# Mutating a minibinder against a MarR family regulator

The target was a DNA-binding MarR family transcriptional regulator from Methanofollis.

Target sequence: MHLSPETPPLGALVSVIHRTHDMIINERMRAFGLSSGQLFTLIHLAHQQGVTQETLARRFHVDKGTTARAVRRLEDTGHIIRTTDPDDRRAVRIFLTKKGEEIIPEIIRIDREWEKDVCAGLTDEEQRAVYTLLQTIARNSITITQENEDARHRNKTP

Starting binder sequence: EYPFPRSFDDDAQMKAYARHAADMNGGLSPAQLRRYIALLRREMKKQGGKLVMTLSELKALFDQVR

All structures and binding effects described here were predicted by computation, and none was measured in a laboratory.

## H20I

Binder His20, in the first helix, lay against target Ile81 and Phe95 and hydrogen-bonded to the Leu96 backbone. The prediction for H20I was that binding fell sharply, so the starting design stood. Ile20 touched target Thr83 and Phe95 but lost Ile81 and the hydrogen bond, suggesting that hydrophobic contact could not replace a polar ring. A new salt bridge from binder Asp9 to target Arg59 did not compensate.

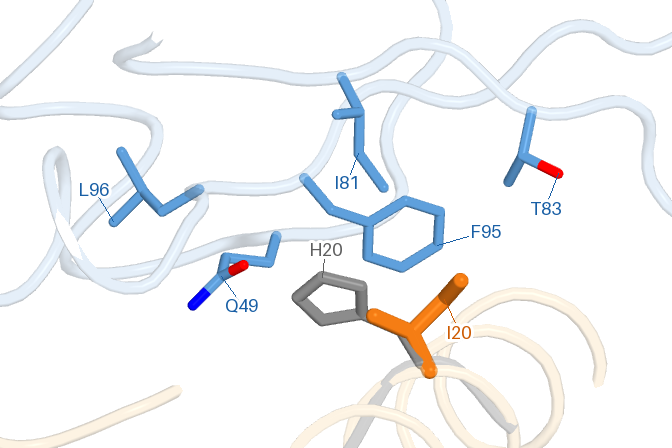
H20I, with the old side chain in gray, the new one in orange, and target residues including Ile81, Thr83, Phe95 and Leu96 in blue. Dashes in these pictures mark polar contacts in a single prediction; the description keeps to bonds found in a majority of the models.

## Y17F

Binder Tyr17, in the same helix, only grazed target Gln49 and Phe95. The Y17F mutant brought no clear gain or loss in predicted binding and was not kept. Phe17 made the same marginal contacts, and the bridge from binder Asp9 to target Arg59 appeared again. The tyrosine hydroxyl probably contributed little.

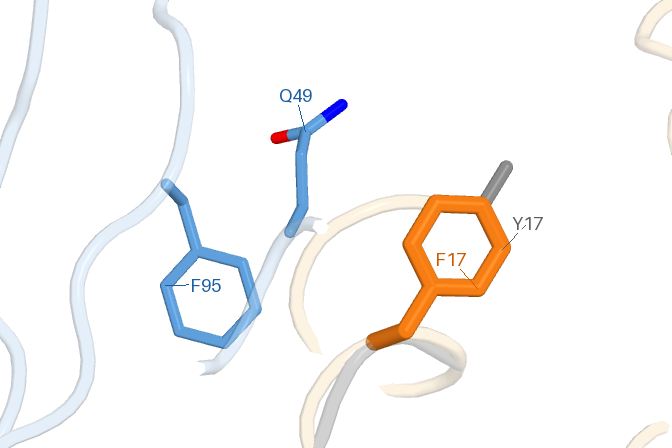
Y17F beside target Gln49 and Phe95.

## Q13F and H20Y

Binder Gln13, in the first helix, hydrogen-bonded to the target's Gln49 backbone and touched Gly50, while binder His20 engaged target Ile81, Phe95 and Leu96. The computed effect of Q13F with H20Y on binding was strongly unfavorable. The mutant could not be placed reliably on the target. Larger aromatic groups may have disrupted both hydrogen bonds to the target backbone.

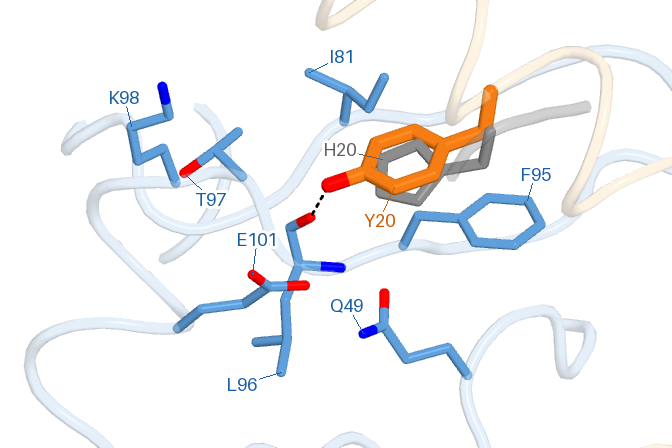
The H20Y site with target residues including Ile81, Phe95 and Leu96.

## Y17I and R19K

Binder Tyr17 had only glancing contacts, whereas nearby Arg19 rested on target Pro86 and formed a salt bridge with Asp87. In silico, affinity with Y17I and R19K declined steeply relative to the best design so far. No dependable binding arrangement emerged to explain why. Isoleucine's β-branching may have strained the helix, or lysine may have kept arginine's charge without matching its geometry.

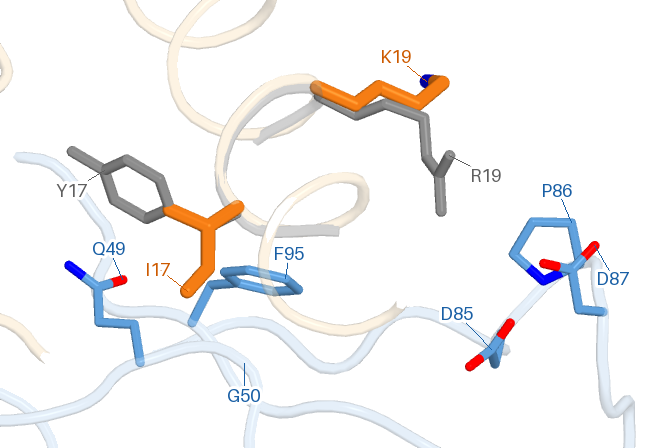
Y17I and R19K with target residues including Gln49, Pro86, Asp87 and Phe95.

## V52I

Binder Val52, in the second strand, had no persistent contact with the target. V52I amounted to a neutral mutation for predicted binding and was not retained. Ile52 also stayed out of the interface, so its extra carbon presumably had little to act on.

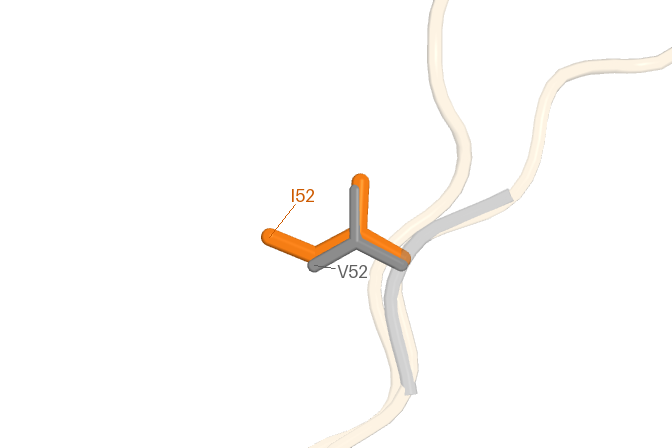
V52I, with no target residue near enough to be drawn.

## R6Y and S7D

Binder Arg6, in the first strand, hydrogen-bonded to the target's Ala46 backbone and paired with Glu101. Binder Ser7, in the following loop, made a backbone-to-backbone hydrogen bond with target His47 and also bonded to Gln48. For R6Y with S7D, the prediction was that binding went down.

Tyr6 lay against and hydrogen-bonded to target Gln49, while Asp7 kept the His47 bond and reached Gln48 through its own backbone. Binder Pro5 lost its hold on target His47. That loss or the missing salt bridge could account for the decline.

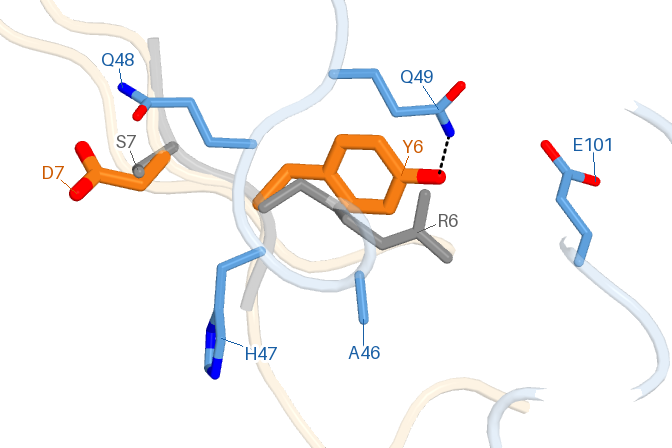
R6Y and S7D with target Ala46, His47, Gln48, Gln49 and Glu101.

## P5E

Binder Pro5, in the first strand, rested against target His47 and hydrogen-bonded to it through the binder backbone. The P5E mutant was one to keep: it was predicted to bind better and became the best design so far. Glu5 retained the hydrogen bond but lost the packing, so its contacts did not explain the gain. Removing proline may have let the strand adopt a more favorable shape.

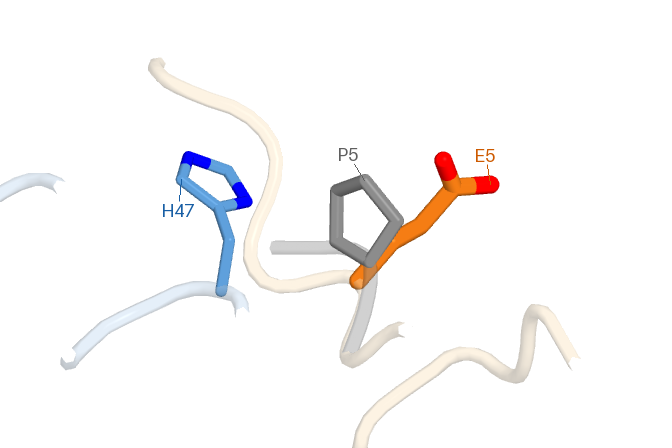
P5E beside target His47.

## E5Y and D9N

Binder Glu5 held the backbone bond to target His47, and the binder's loop residue Asp9 now engaged both target Gln48 and Arg59. The modelled effect of E5Y with D9N on binding was unfavorable. The hydrogen bonds to His47 and Gln48 survived, but neutral Asn9 could not form the salt bridge with Arg59. This was a plausible cause, although Tyr5 may have contributed.

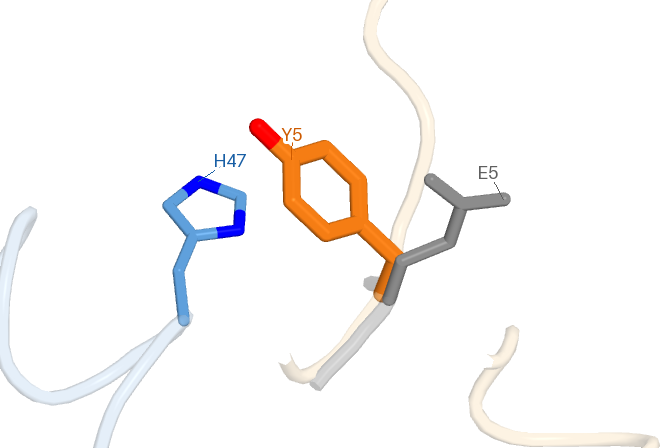
E5Y beside target His47.

## E5N and Q13N

Binder Glu5 bonded to target His47, and binder Gln13 met target Gln49 and Gly50. With E5N and Q13N, computed affinity declined relative to the best design so far. Asn5 preserved the backbone bond. Asn13 kept the bond to the target's Gln49 backbone and added one to Gln48, but no longer touched Gly50. The shorter side chain may have fitted less well despite the added bond.

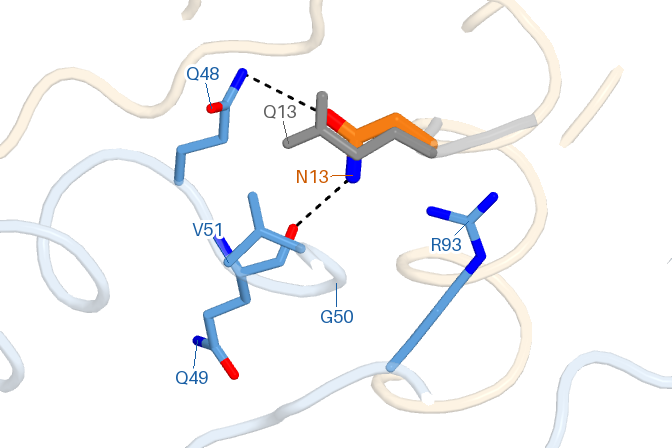
Q13N with target residues including Gln48, Gln49 and Gly50.

## S7L and H20I

Binder Ser7 hydrogen-bonded to target His47 and Gln48, and binder His20 to the target's Leu96 backbone. S7L with H20I was a major downgrade to predicted binding. Leu7 kept its backbone bond and leaned on target His47 and Gln48, while Ile20 touched target Ile81, Thr83 and Phe95. Both side-chain hydrogen bonds were gone. As with H20I alone, nonpolar contact appeared to be a poor substitute.

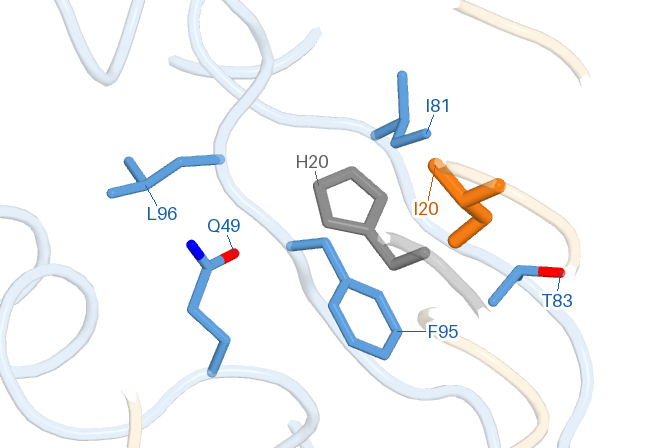
H20I with target residues including Ile81, Thr83, Phe95 and Leu96.

## H20N and M24E

Binder His20 sat against target Ile81 and Phe95, and binder Met24, a helical turn away, covered target Thr97 and Lys98. The prediction for H20N with M24E was weaker binding. Asn20 retained only target Phe95, without the Leu96 bond, and Glu24 found no lasting partner. Binder Ala16 lost target Phe95, and binder Pro3 replaced Phe4 against target Ile108. Asparagine was probably too small to stand in for histidine, and glutamate too polar to pack like methionine.

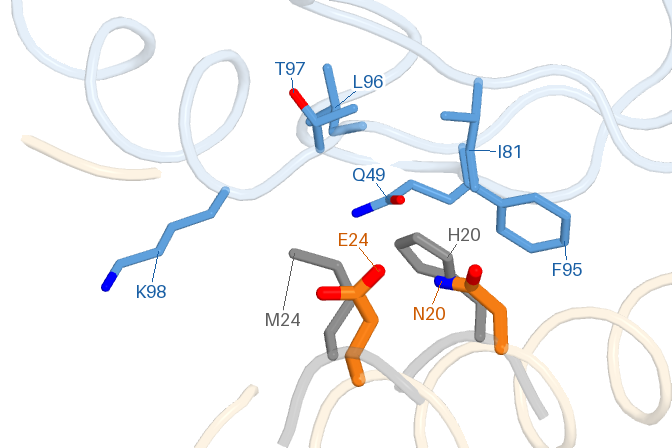
H20N and M24E with target residues including Ile81, Phe95, Thr97 and Lys98.

## R6Y and M24R

Binder Arg6 engaged target Ala46, His47 and Glu101, while binder Met24 lay on target Thr97 and Lys98. The mutant carrying R6Y and M24R was one to drop, as it was predicted to bind worse. Tyr6 spread across target Ala46 through Gln49 and bonded to the Gln49 backbone. Arg24 took over the salt bridge to target Glu101 but left Thr97. Binder Tyr2 and His20 lost target Ile108 and Ile81, respectively, so looser packing may have outweighed the new contacts.

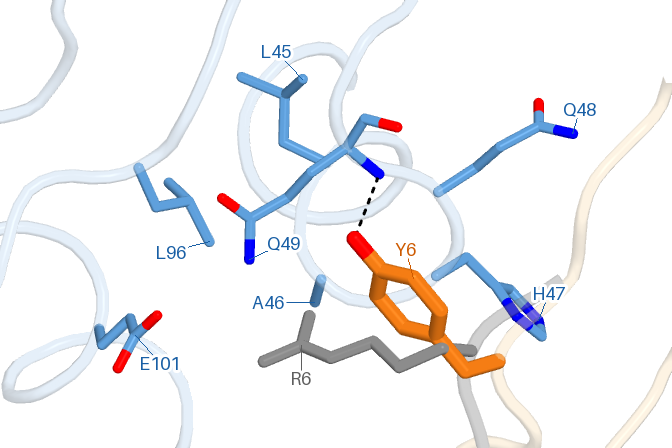
R6Y with target residues including Ala46, His47, Gln48, Gln49 and Glu101.

## Q13T and R19F

Binder Gln13 bonded to the target's Gln49 backbone, and binder Arg19 lay over target Pro86, now bridging to both Asp85 and Asp87. The predicted effect of Q13T with R19F on binding was severely unfavorable. The binder's position became uncertain, leaving no contacts to interpret. Phenylalanine offered no charge to the acidic loop, and threonine may have been too short to reach Gln49.

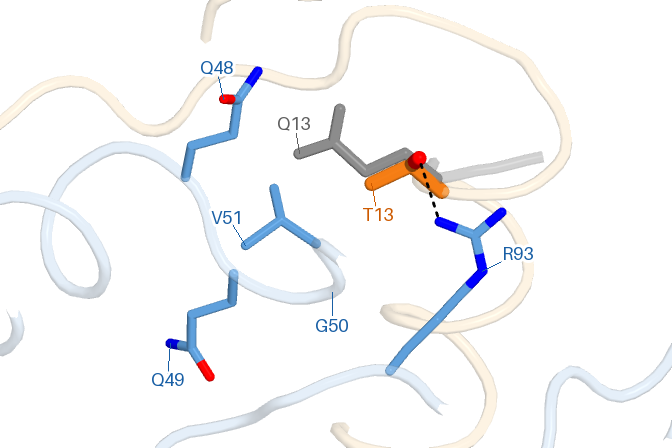
The Q13T site with target residues including Gln48, Gln49 and Gly50.

## R6Y and M14F

Binder Arg6 contacted target Ala46, His47 and Glu101, whereas Met14, in the binder's first helix, had no regular target partner. In silico, affinity with R6Y and M14F improved over the best design so far, and both mutations were carried forward alongside Glu5.

Tyr6 lay against target Ala46, His47 and Gln49 and hydrogen-bonded to Gln49, while Phe14 stayed off the interface. Binder Phe4, Ser7 and Tyr17 gained interactions with target Glu101, Gln48 and Gln49, respectively, although binder Phe4 lost target Ile108 and binder Lys15 lost its bridge to target Asp87. Because the earlier mutants containing R6Y had fared worse, its value seemed to depend on context. Phe14 may have helped by adjusting the binder's internal packing, but it was not tested alone.

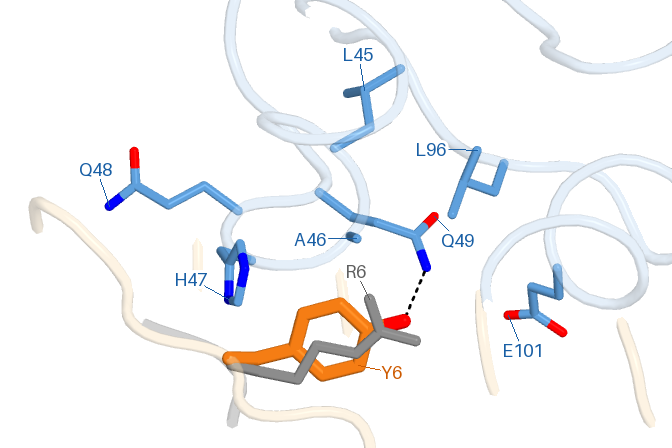
R6Y with target residues including Ala46, His47, Gln49 and Glu101.

## F4N

Binder Phe4, in the first strand, pressed against target Glu101 and Ile104. F4N was a large downgrade to modelled binding. Asn4 merely brushed target Ala46 and Glu101, binder Tyr2 lost target Pro105, and binder Tyr6 let go of target Gln49. The aromatic ring probably both covered a hydrophobic patch and positioned its neighbors.

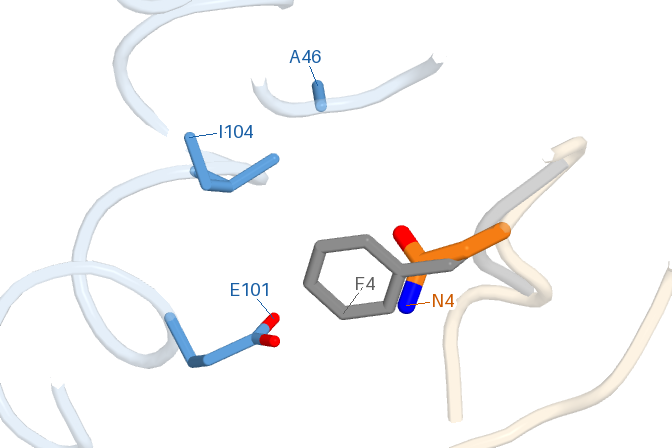
F4N with target Ala46, Glu101 and Ile104.

## Y6K and R19H

Binder Tyr6 contacted target Ala46, His47 and Gln49, and binder Arg19 paired with target Asp87. For Y6K with R19H, predicted binding was down. Lys6 only skimmed the tyrosine's former partners, and His19, shorter and usually neutral, made no stable contact. The binder also lost Ser7's backbone bond to target Gln48 and Asp9's bridge to target Arg59. Binder Phe4 traded target Glu101 for Ile108 and binder Tyr17 gained target Phe95, but this apparently could not offset the losses.

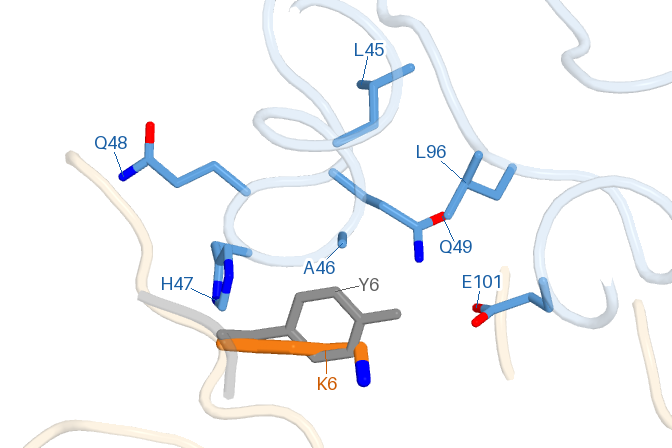
Y6K with target residues including Ala46, His47 and Gln49.

## E5N and M53V

Binder Glu5 met target His47 through its backbone, and Met53, in the binder's second strand, had no sustained target contact. The mutant carrying E5N and M53V was predicted to bind better and was kept. Asn5 preserved the backbone bond, and Val53 remained outside the interface. Binder Gln13 gained packing against target Gln48, while binder Met24 lost a contact with target Glu101. These small shifts did not clearly explain the gain. Valine's preference for strands may have helped, but neither mutation could be credited separately.

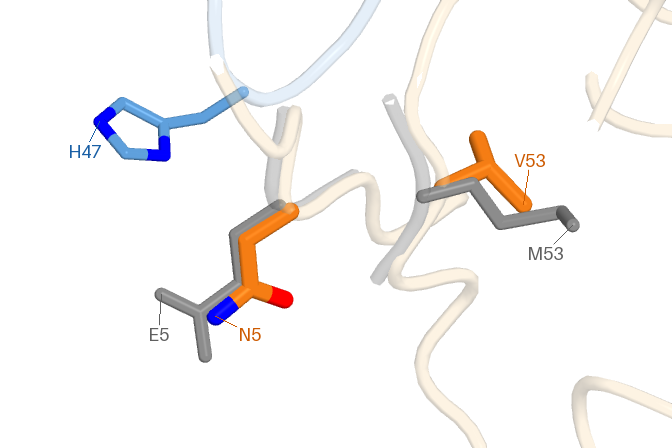
E5N and M53V, shown with target His47.

## The final design: P5N, R6Y, M14F and M53V

The last mutant was the best overall. Its modelled interface was confident, and it was predicted to bind far better than the starting design.

Final binder sequence: EYPFNYSFDDDAQFKAYARHAADMNGGLSPAQLRRYIALLRREMKKQGGKLVVTLSELKALFDQVR

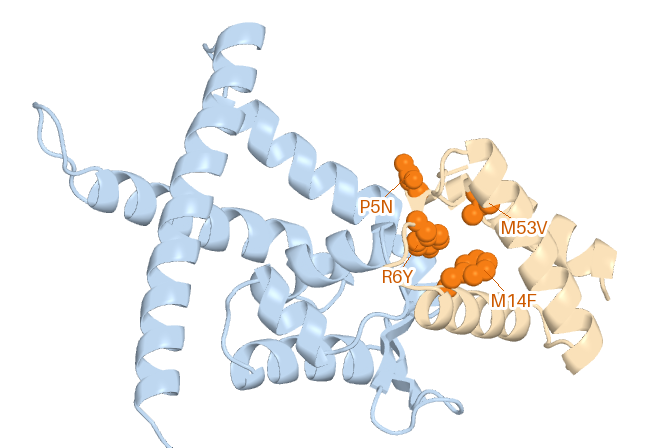
The final complex, with the target in pale blue, the binder in pale orange, and side chains that differ from the start as orange spheres.

## What this target wants from a binder

The predictions favored a binder strand and loop that hydrogen-bond to target His47 through their backbone, anchored by a large hydrophobic residue, Phe4, against target Ile104. Binder position 5 contributed through its backbone, and glutamate there did better than proline. Binder Tyr6 suited target Ala46, His47 and Gln49, but accompanied a gain only when introduced with Phe14. In the loop, the favored designs kept a small polar Ser7 and an acidic Asp9 facing target Gln48 and Arg59.

Along the binder's first helix, the predictions favored Gln13 for reaching the target's Gln49 backbone and Met24 for covering target Thr97 and Lys98. Binder His20 combined ring packing on target Ile81 and Phe95 with a hydrogen bond to Leu96, and every mutant lacking it fared worse. So did those lacking binder Arg19, although it was never mutated alone and was not among the final contacts.

The clearest changes to avoid were a small polar residue at binder position 4 and an aliphatic one at position 20, each supported by a single mutation. Paired mutations argued more tentatively against removing the charges at positions 9 and 19, shortening Gln13 or placing a charge at position 24. Binder Phe14 and Val53 both arrived with predicted gains, suggesting that positions outside the interface also deserve attention.